Interviewer: A tyrosine stands among the leucines on the helices of our target, a DUF3144 domain-containing protein from Actinomycetota.

The target reads: MPDGFLAKTQAEVALDLVTNYLQFAGEAESTRYRDAGAYLDLYAKAYRLILEIADMDKEKPQTGFKP

The starting binder, a nanobody, reads: QVQLVESGGGLVQAGGSLRLSCAVSGRTSSIVAMGWFRQAPGKEREFVATIITFADYPLYADSVKGRFTISRDTAKNMVFLQMNSLKIEDTALYYCAVSTDLRIRKYDDPERYAYWGQGTQVTVSS

Predicted starting complex, target first:
Amino acid sequence: MPDGFLAKTQAEVALDLVTNYLQFAGEAESTRYRDAGAYLDLYAKAYRLILEIADMDKEKPQTGFKP
Amino acid sequence: QVQLVESGGGLVQAGGSLRLSCAVSGRTSSIVAMGWFRQAPGKEREFVATIITFADYPLYADSVKGRFTISRDTAKNMVFLQMNSLKIEDTALYYCAVSTDLRIRKYDDPERYAYWGQGTQVTVSS
Repeated sequence: MPDGFLAKTQAEVALDLVTNYLQFAGEAESTRYRDAGAYLDLYAKAYRLILEIADMDKEKPQTGFKP
Repeated sequence: QVQLVESGGGLVQAGGSLRLSCAVSGRTSSIVAMGWFRQAPGKEREFVATIITFADYPLYADSVKGRFTISRDTAKNMVFLQMNSLKIEDTALYYCAVSTDLRIRKYDDPERYAYWGQGTQVTVSS
């Protein structure tokens, strides 16, 4: 591997999600997101989704048990 | 994992309106699309509408565009289908479905959808 090559971070996965969405949705939708505020809002929503997925993987032990 | 419960189906006259609801529960944080499909007797399941969650971007089948509106309540994990100007050919069993496919593509294809409800019947009479 080249130096500095890493597995994708959550931020990079969120960027991929946005990129894939805009490619899927086509040029009219993509033009809407040339506005920086709109783009950053979309990215934040994608990032929140990725973080929620990661948080689910760290679910707590079952409530009510005792050692 | 994810449970979907549809409601709001029933009998309605042509030209009438009906609103379907779908309550989504369980492990909902990975859902990227929430949508509606329908199946008439003897026909294949047909895409109706979907909404891409993080963008709130709706997609509609050409046959329902302008008559149906998909929306959702993010706080309650609900998705709705407002059906106006109903036609006899809209008669079908309507399914709520959700997709967890992070590669955003082909959301009119039922194979993209991992979880399905039991369906709610919509019957449009003349």

How should I take what follows?

Designer: Structures and effects on binding all come from computation, not experiment. Every swap is in the binder, and each candidate is compared with the baseline, the best design so far. Numbering is sequential along each chain, with no antibody scheme.

Interviewer: If the binder carried F54L and Y57K, would binding get stronger?

Designer: No, it is predicted to weaken. CDR2 gives up two aromatic rings, but neither this candidate nor the start has a reliable placement on the target, so contacts cannot say why.

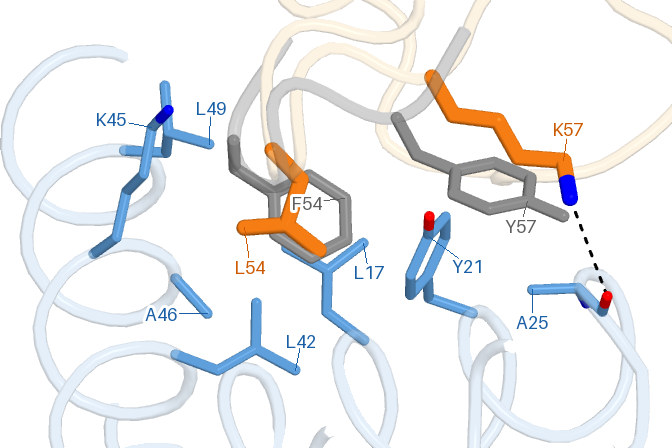
F54L and Y57K near target L17, Y21 and L49, with old side chains gray, new ones orange and target residues blue. Each close-up shows one of several predicted models, with close polar atoms joined by dashes; a bond that most other predictions lack is treated as absent in the text.

Interviewer: Does binding get worse or better with Y57W?

Designer: Worse, the prediction says. The CDR2 ring grows and loses its hydroxyl, and the binder's position remains uncertain.

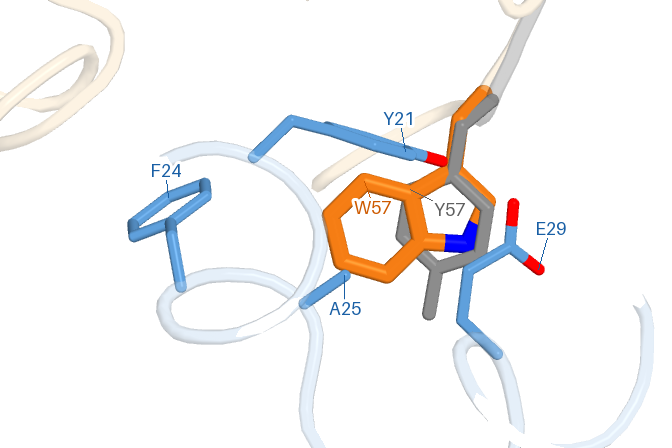
Y57W near target Y21, F24, A25 and E29.

Interviewer: Would A33F with A55I be a gain or a loss?

Designer: A predicted loss. Small alanines in CDR1 and CDR2 become bulky hydrophobic residues, still without a dependable interface to interpret.

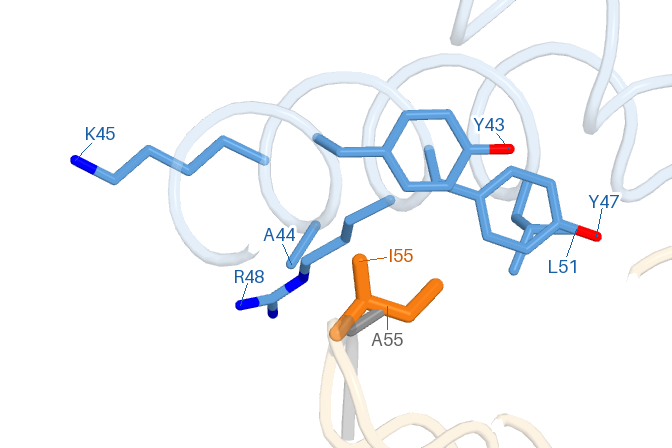
A55I near target Y43, Y47 and R48, with the old binder laid onto the new pose.

Interviewer: How does A33F alone change binding?

Designer: It greatly boosts predicted binding and becomes the baseline. The binder now has a defined placement, yet its F33 makes no consistent target contact. The ring may instead support the binding loops. Evidently A55I cancels this benefit in the previous candidate.

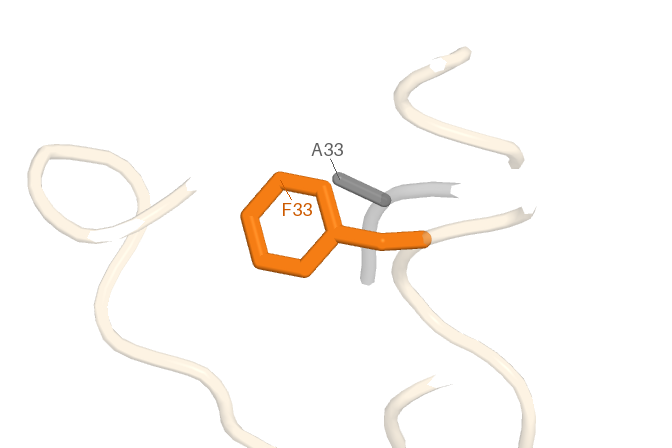
A33F, with no target residue close enough to draw.

Interviewer: Following R27H and F54W, how does the binder compare with the baseline?

Designer: It is expected to bind far worse, and its placement becomes uncertain. In the baseline, binder R27 in CDR1 forms salt bridges with target D55 and E59, while binder F54 nestles among target L17, Y21, L42, K45 and L49. Histidine is shorter and mostly neutral, and tryptophan may overfill that pocket. Either could be responsible.

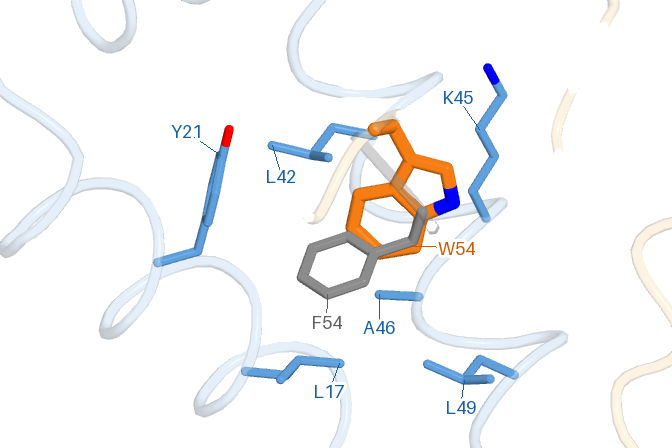
F54W among target L17, Y21, L42, K45 and L49.

Interviewer: Would A55V and D56N strengthen binding?

Designer: No, modelled binding weakens sharply, leaving no trustworthy pose. Binder A55 rests against target Y21, whereas binder D56 has no lasting partner. Branched valine may crowd the tyrosine, though losing the charge could also disturb CDR2.

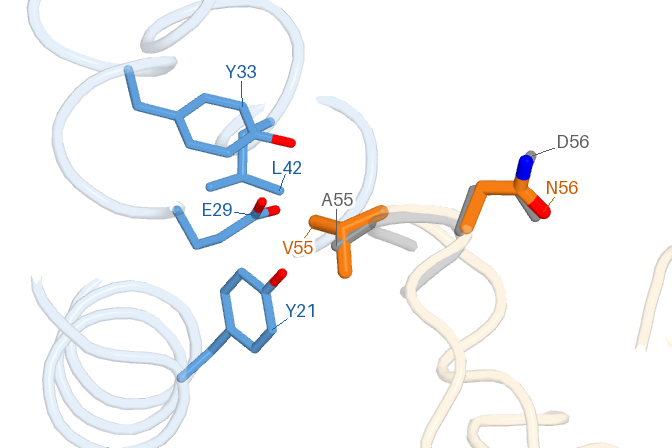
A55V and D56N near target Y21, Y33 and L42, with the variant laid onto the earlier pose.

Interviewer: Is binding worse or better with R27K and T100N?

Designer: Worse, as computed. Binder K27 keeps the bridge to target D55 but loses target E59 and M56, perhaps because lysine lacks arginine's broad charged tip. In CDR3, T100 only grazes target I53 and M56, while N100 settles against that isoleucine. The two effects cannot be separated.

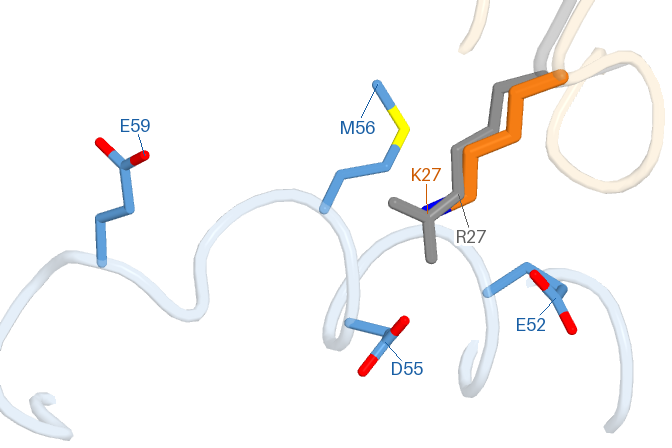
R27K near target D55, M56 and E59.

Interviewer: Is R27N with A55S a gain or a loss?

Designer: A modelled loss. Binder S55 stays against target Y21 and adds a hydrogen bond to it, but binder N27 forms no salt bridges and merely brushes target M56. The lost charge pairing plausibly outweighs the new bond.

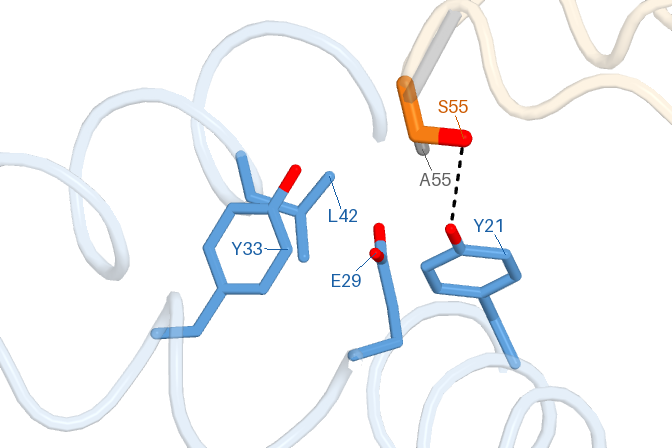
A55S near target Y21, E29, Y33 and L42.

Interviewer: Briefly, what do A55M and Y57N do to binding?

Designer: They severely erode predicted binding, and the pose becomes unreliable. Binder Y57 lies against target Y21, A25 and E29 in the baseline. Small, polar asparagine may cover that surface poorly, while methionine may need more room than alanine leaves.

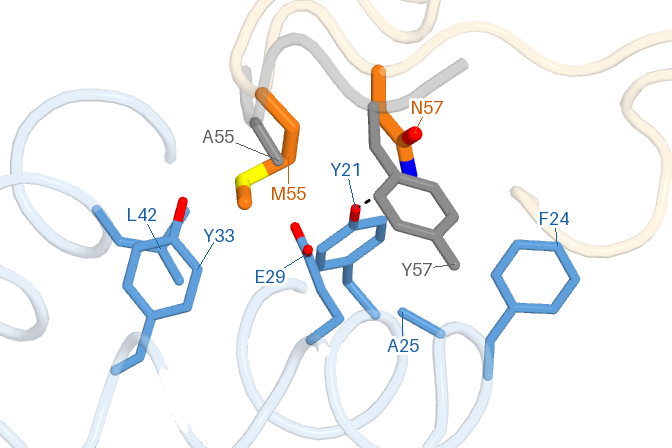
A55M and Y57N near target Y21, A25, E29 and Y33.

Interviewer: After I104V and Y107Q, how does the candidate compare?

Designer: It is predicted to bind worse. In CDR3, I104 touches target L17 and F24, whereas the shorter valine meets target N20 instead. Binder Q107 keeps the tyrosine's contact with target F24, but binder L102 loses target L17. Together the swaps seem to loosen the hydrophobic fit.

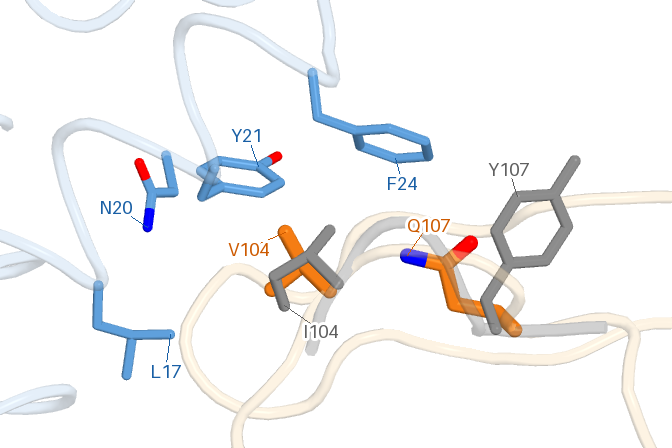
I104V and Y107Q near target L17, N20, Y21 and F24.

Interviewer: With A55M alone, would binding get stronger?

Designer: No, it is expected to weaken greatly. Methionine reaches beyond target Y21 to target Y33 and L42, and binder Y57 gains a hydrogen bond to the backbone of target A25. These added contacts don't explain the drop, though fitting a long side chain here may cause strain.

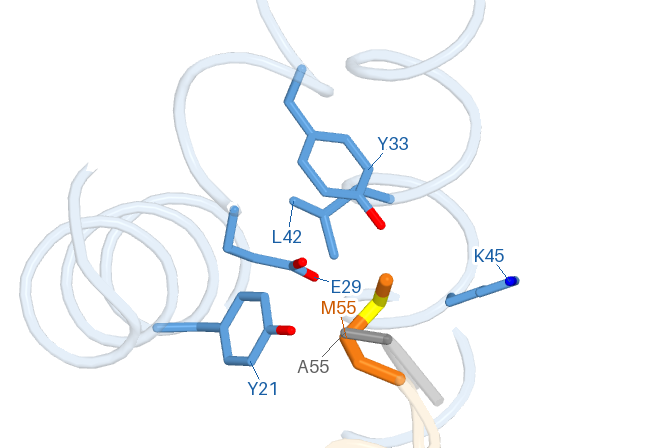
A55M near target Y21, Y33 and L42.

Interviewer: Does I104T make binding worse or better?

Designer: Worse, by prediction. Threonine loses target F24 and only skims target L17. A smaller, polar side chain probably suits these oily neighbours less than isoleucine does.

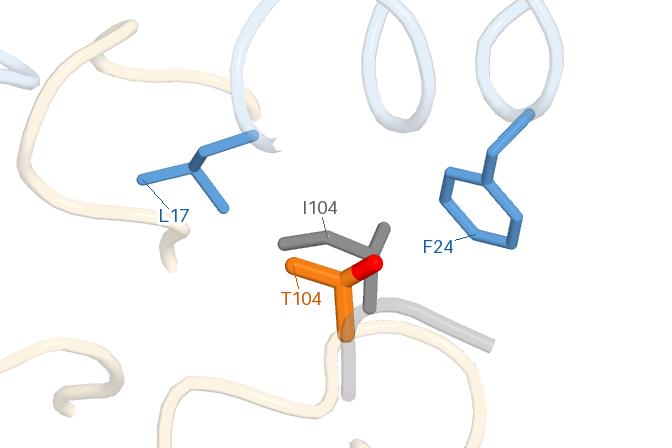
I104T near target L17 and F24.

Interviewer: Would Y57G with L102S be a gain or a loss?

Designer: A computed loss. Binder L102 fits against target L17, I50 and I53, which serine scarcely reaches, and binder G57 hardly meets target Y21. Contacts appear elsewhere, including a hydrogen bond from binder R105 to target N20, but binder R27 loses its bridge to target D55. Stripping both side chains probably sacrifices too much buried surface.

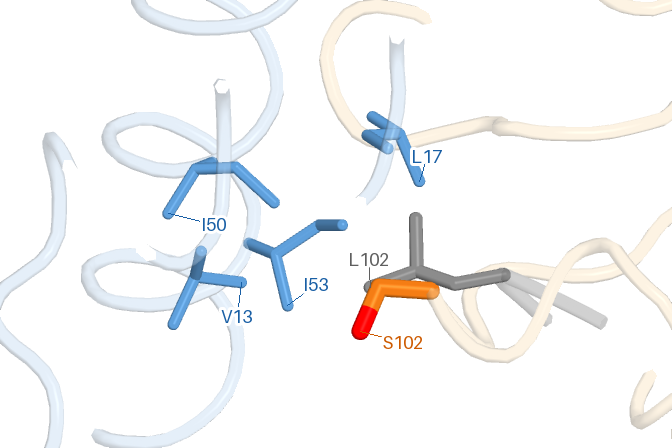
L102S near target V13, L17, I50 and I53.

Interviewer: How do S29R and D108R change binding?

Designer: They boost predicted binding, and both join A33F in the baseline. In CDR1, S29 hydrogen-bonds to target E52; arginine stays against that glutamate and forms a salt bridge. Binder R108 has no regular target partner. The bridge is a plausible cause, but the charge reversal in CDR3 may contribute too.

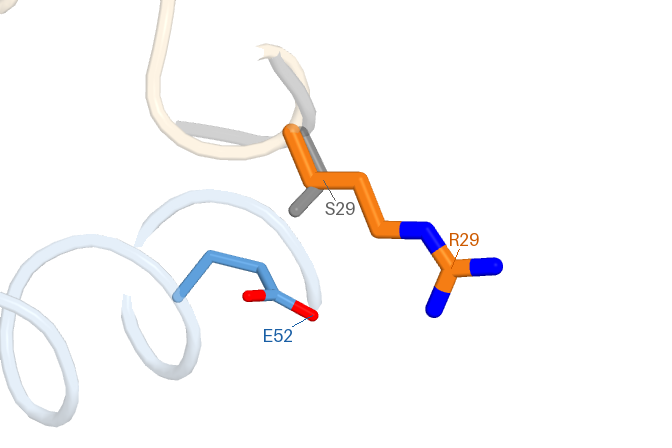
S29R beside target E52.

Interviewer: Following I31L and Y57L, how does the binder compare?

Designer: It is predicted to bind better, so both carry forward. Binder residue 31 only brushes target L49 either way. Binder L57 keeps target Y21 while giving up target A25 and E29. Fewer contacts don't explain a gain; compact, hydrophobic leucine may fit more easily, but neither swap is tested alone.

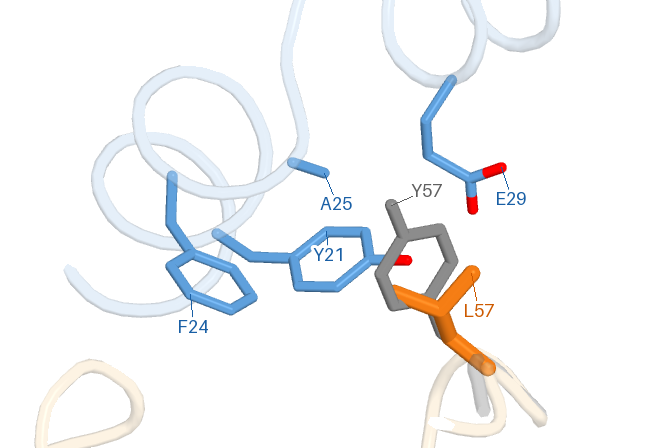
Y57L near target Y21, F24, A25 and E29.

Interviewer: If the binder carried L59N, would binding strengthen?

Designer: No, it is modelled to weaken. Both side chains meet target F24 from CDR2, but a polar amide is probably a poorer partner for that ring. Binder I104 also picks up target N20, while binder R27 lies less snugly against target E59.

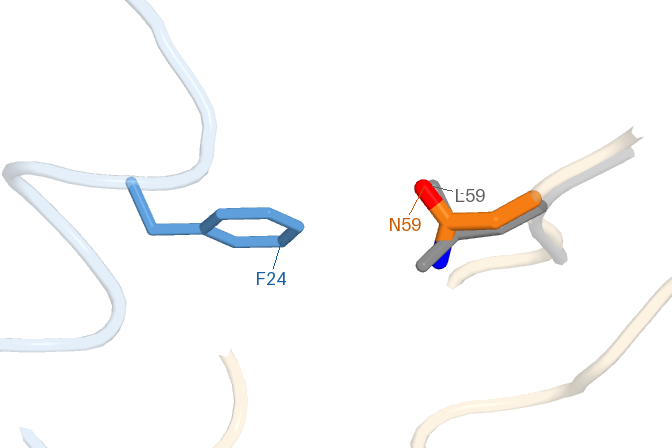
L59N beside target F24.

Interviewer: Which design comes out best overall?

Designer: The one carrying S29R, I31L, A33F, Y57L and D108R. It is predicted to bind far better than the start, with a confidently modelled interface.

Its sequence is: QVQLVESGGGLVQAGGSLRLSCAVSGRTRSLVFMGWFRQAPGKEREFVATIITFADLPLYADSVKGRFTISRDTAKNMVFLQMNSLKIEDTALYYCAVSTDLRIRKYRDPERYAYWGQGTQVTVSS

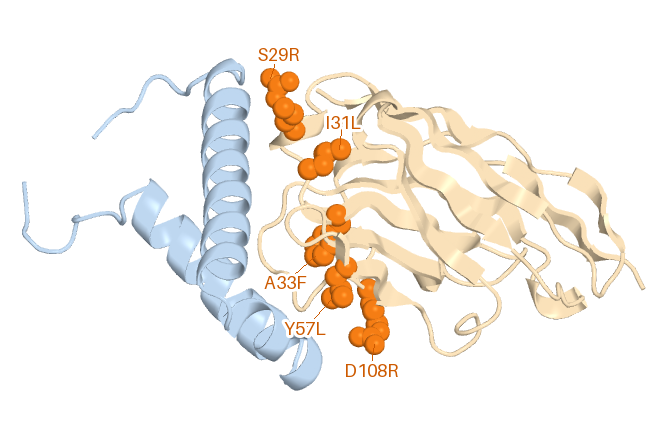
The whole final complex, with the target pale blue, the binder pale orange and side chains that differ from the start as orange spheres.

Interviewer: What does this target want from a binder?

Designer: The predictions favor hydrophobic cover for its helices, with positive charge alongside. Binder I52, F54, A55 and L57 gather around target Y21. Binder L59, I104, R105 and Y107 meet target F24, and binder L102 covers target L17, I50 and I53. Arginines at binder positions 27 and 29 pair with the target's acidic E52, D55 and E59, while phenylalanine at binder position 33 seems to help indirectly.

They favor keeping alanine at binder position 55 and phenylalanine at 54, and avoiding smaller or more polar residues at 59, 102 and 104, or replacing the arginine at 27. The evidence for 27, 54 and 102 is less certain, because it comes only from paired swaps.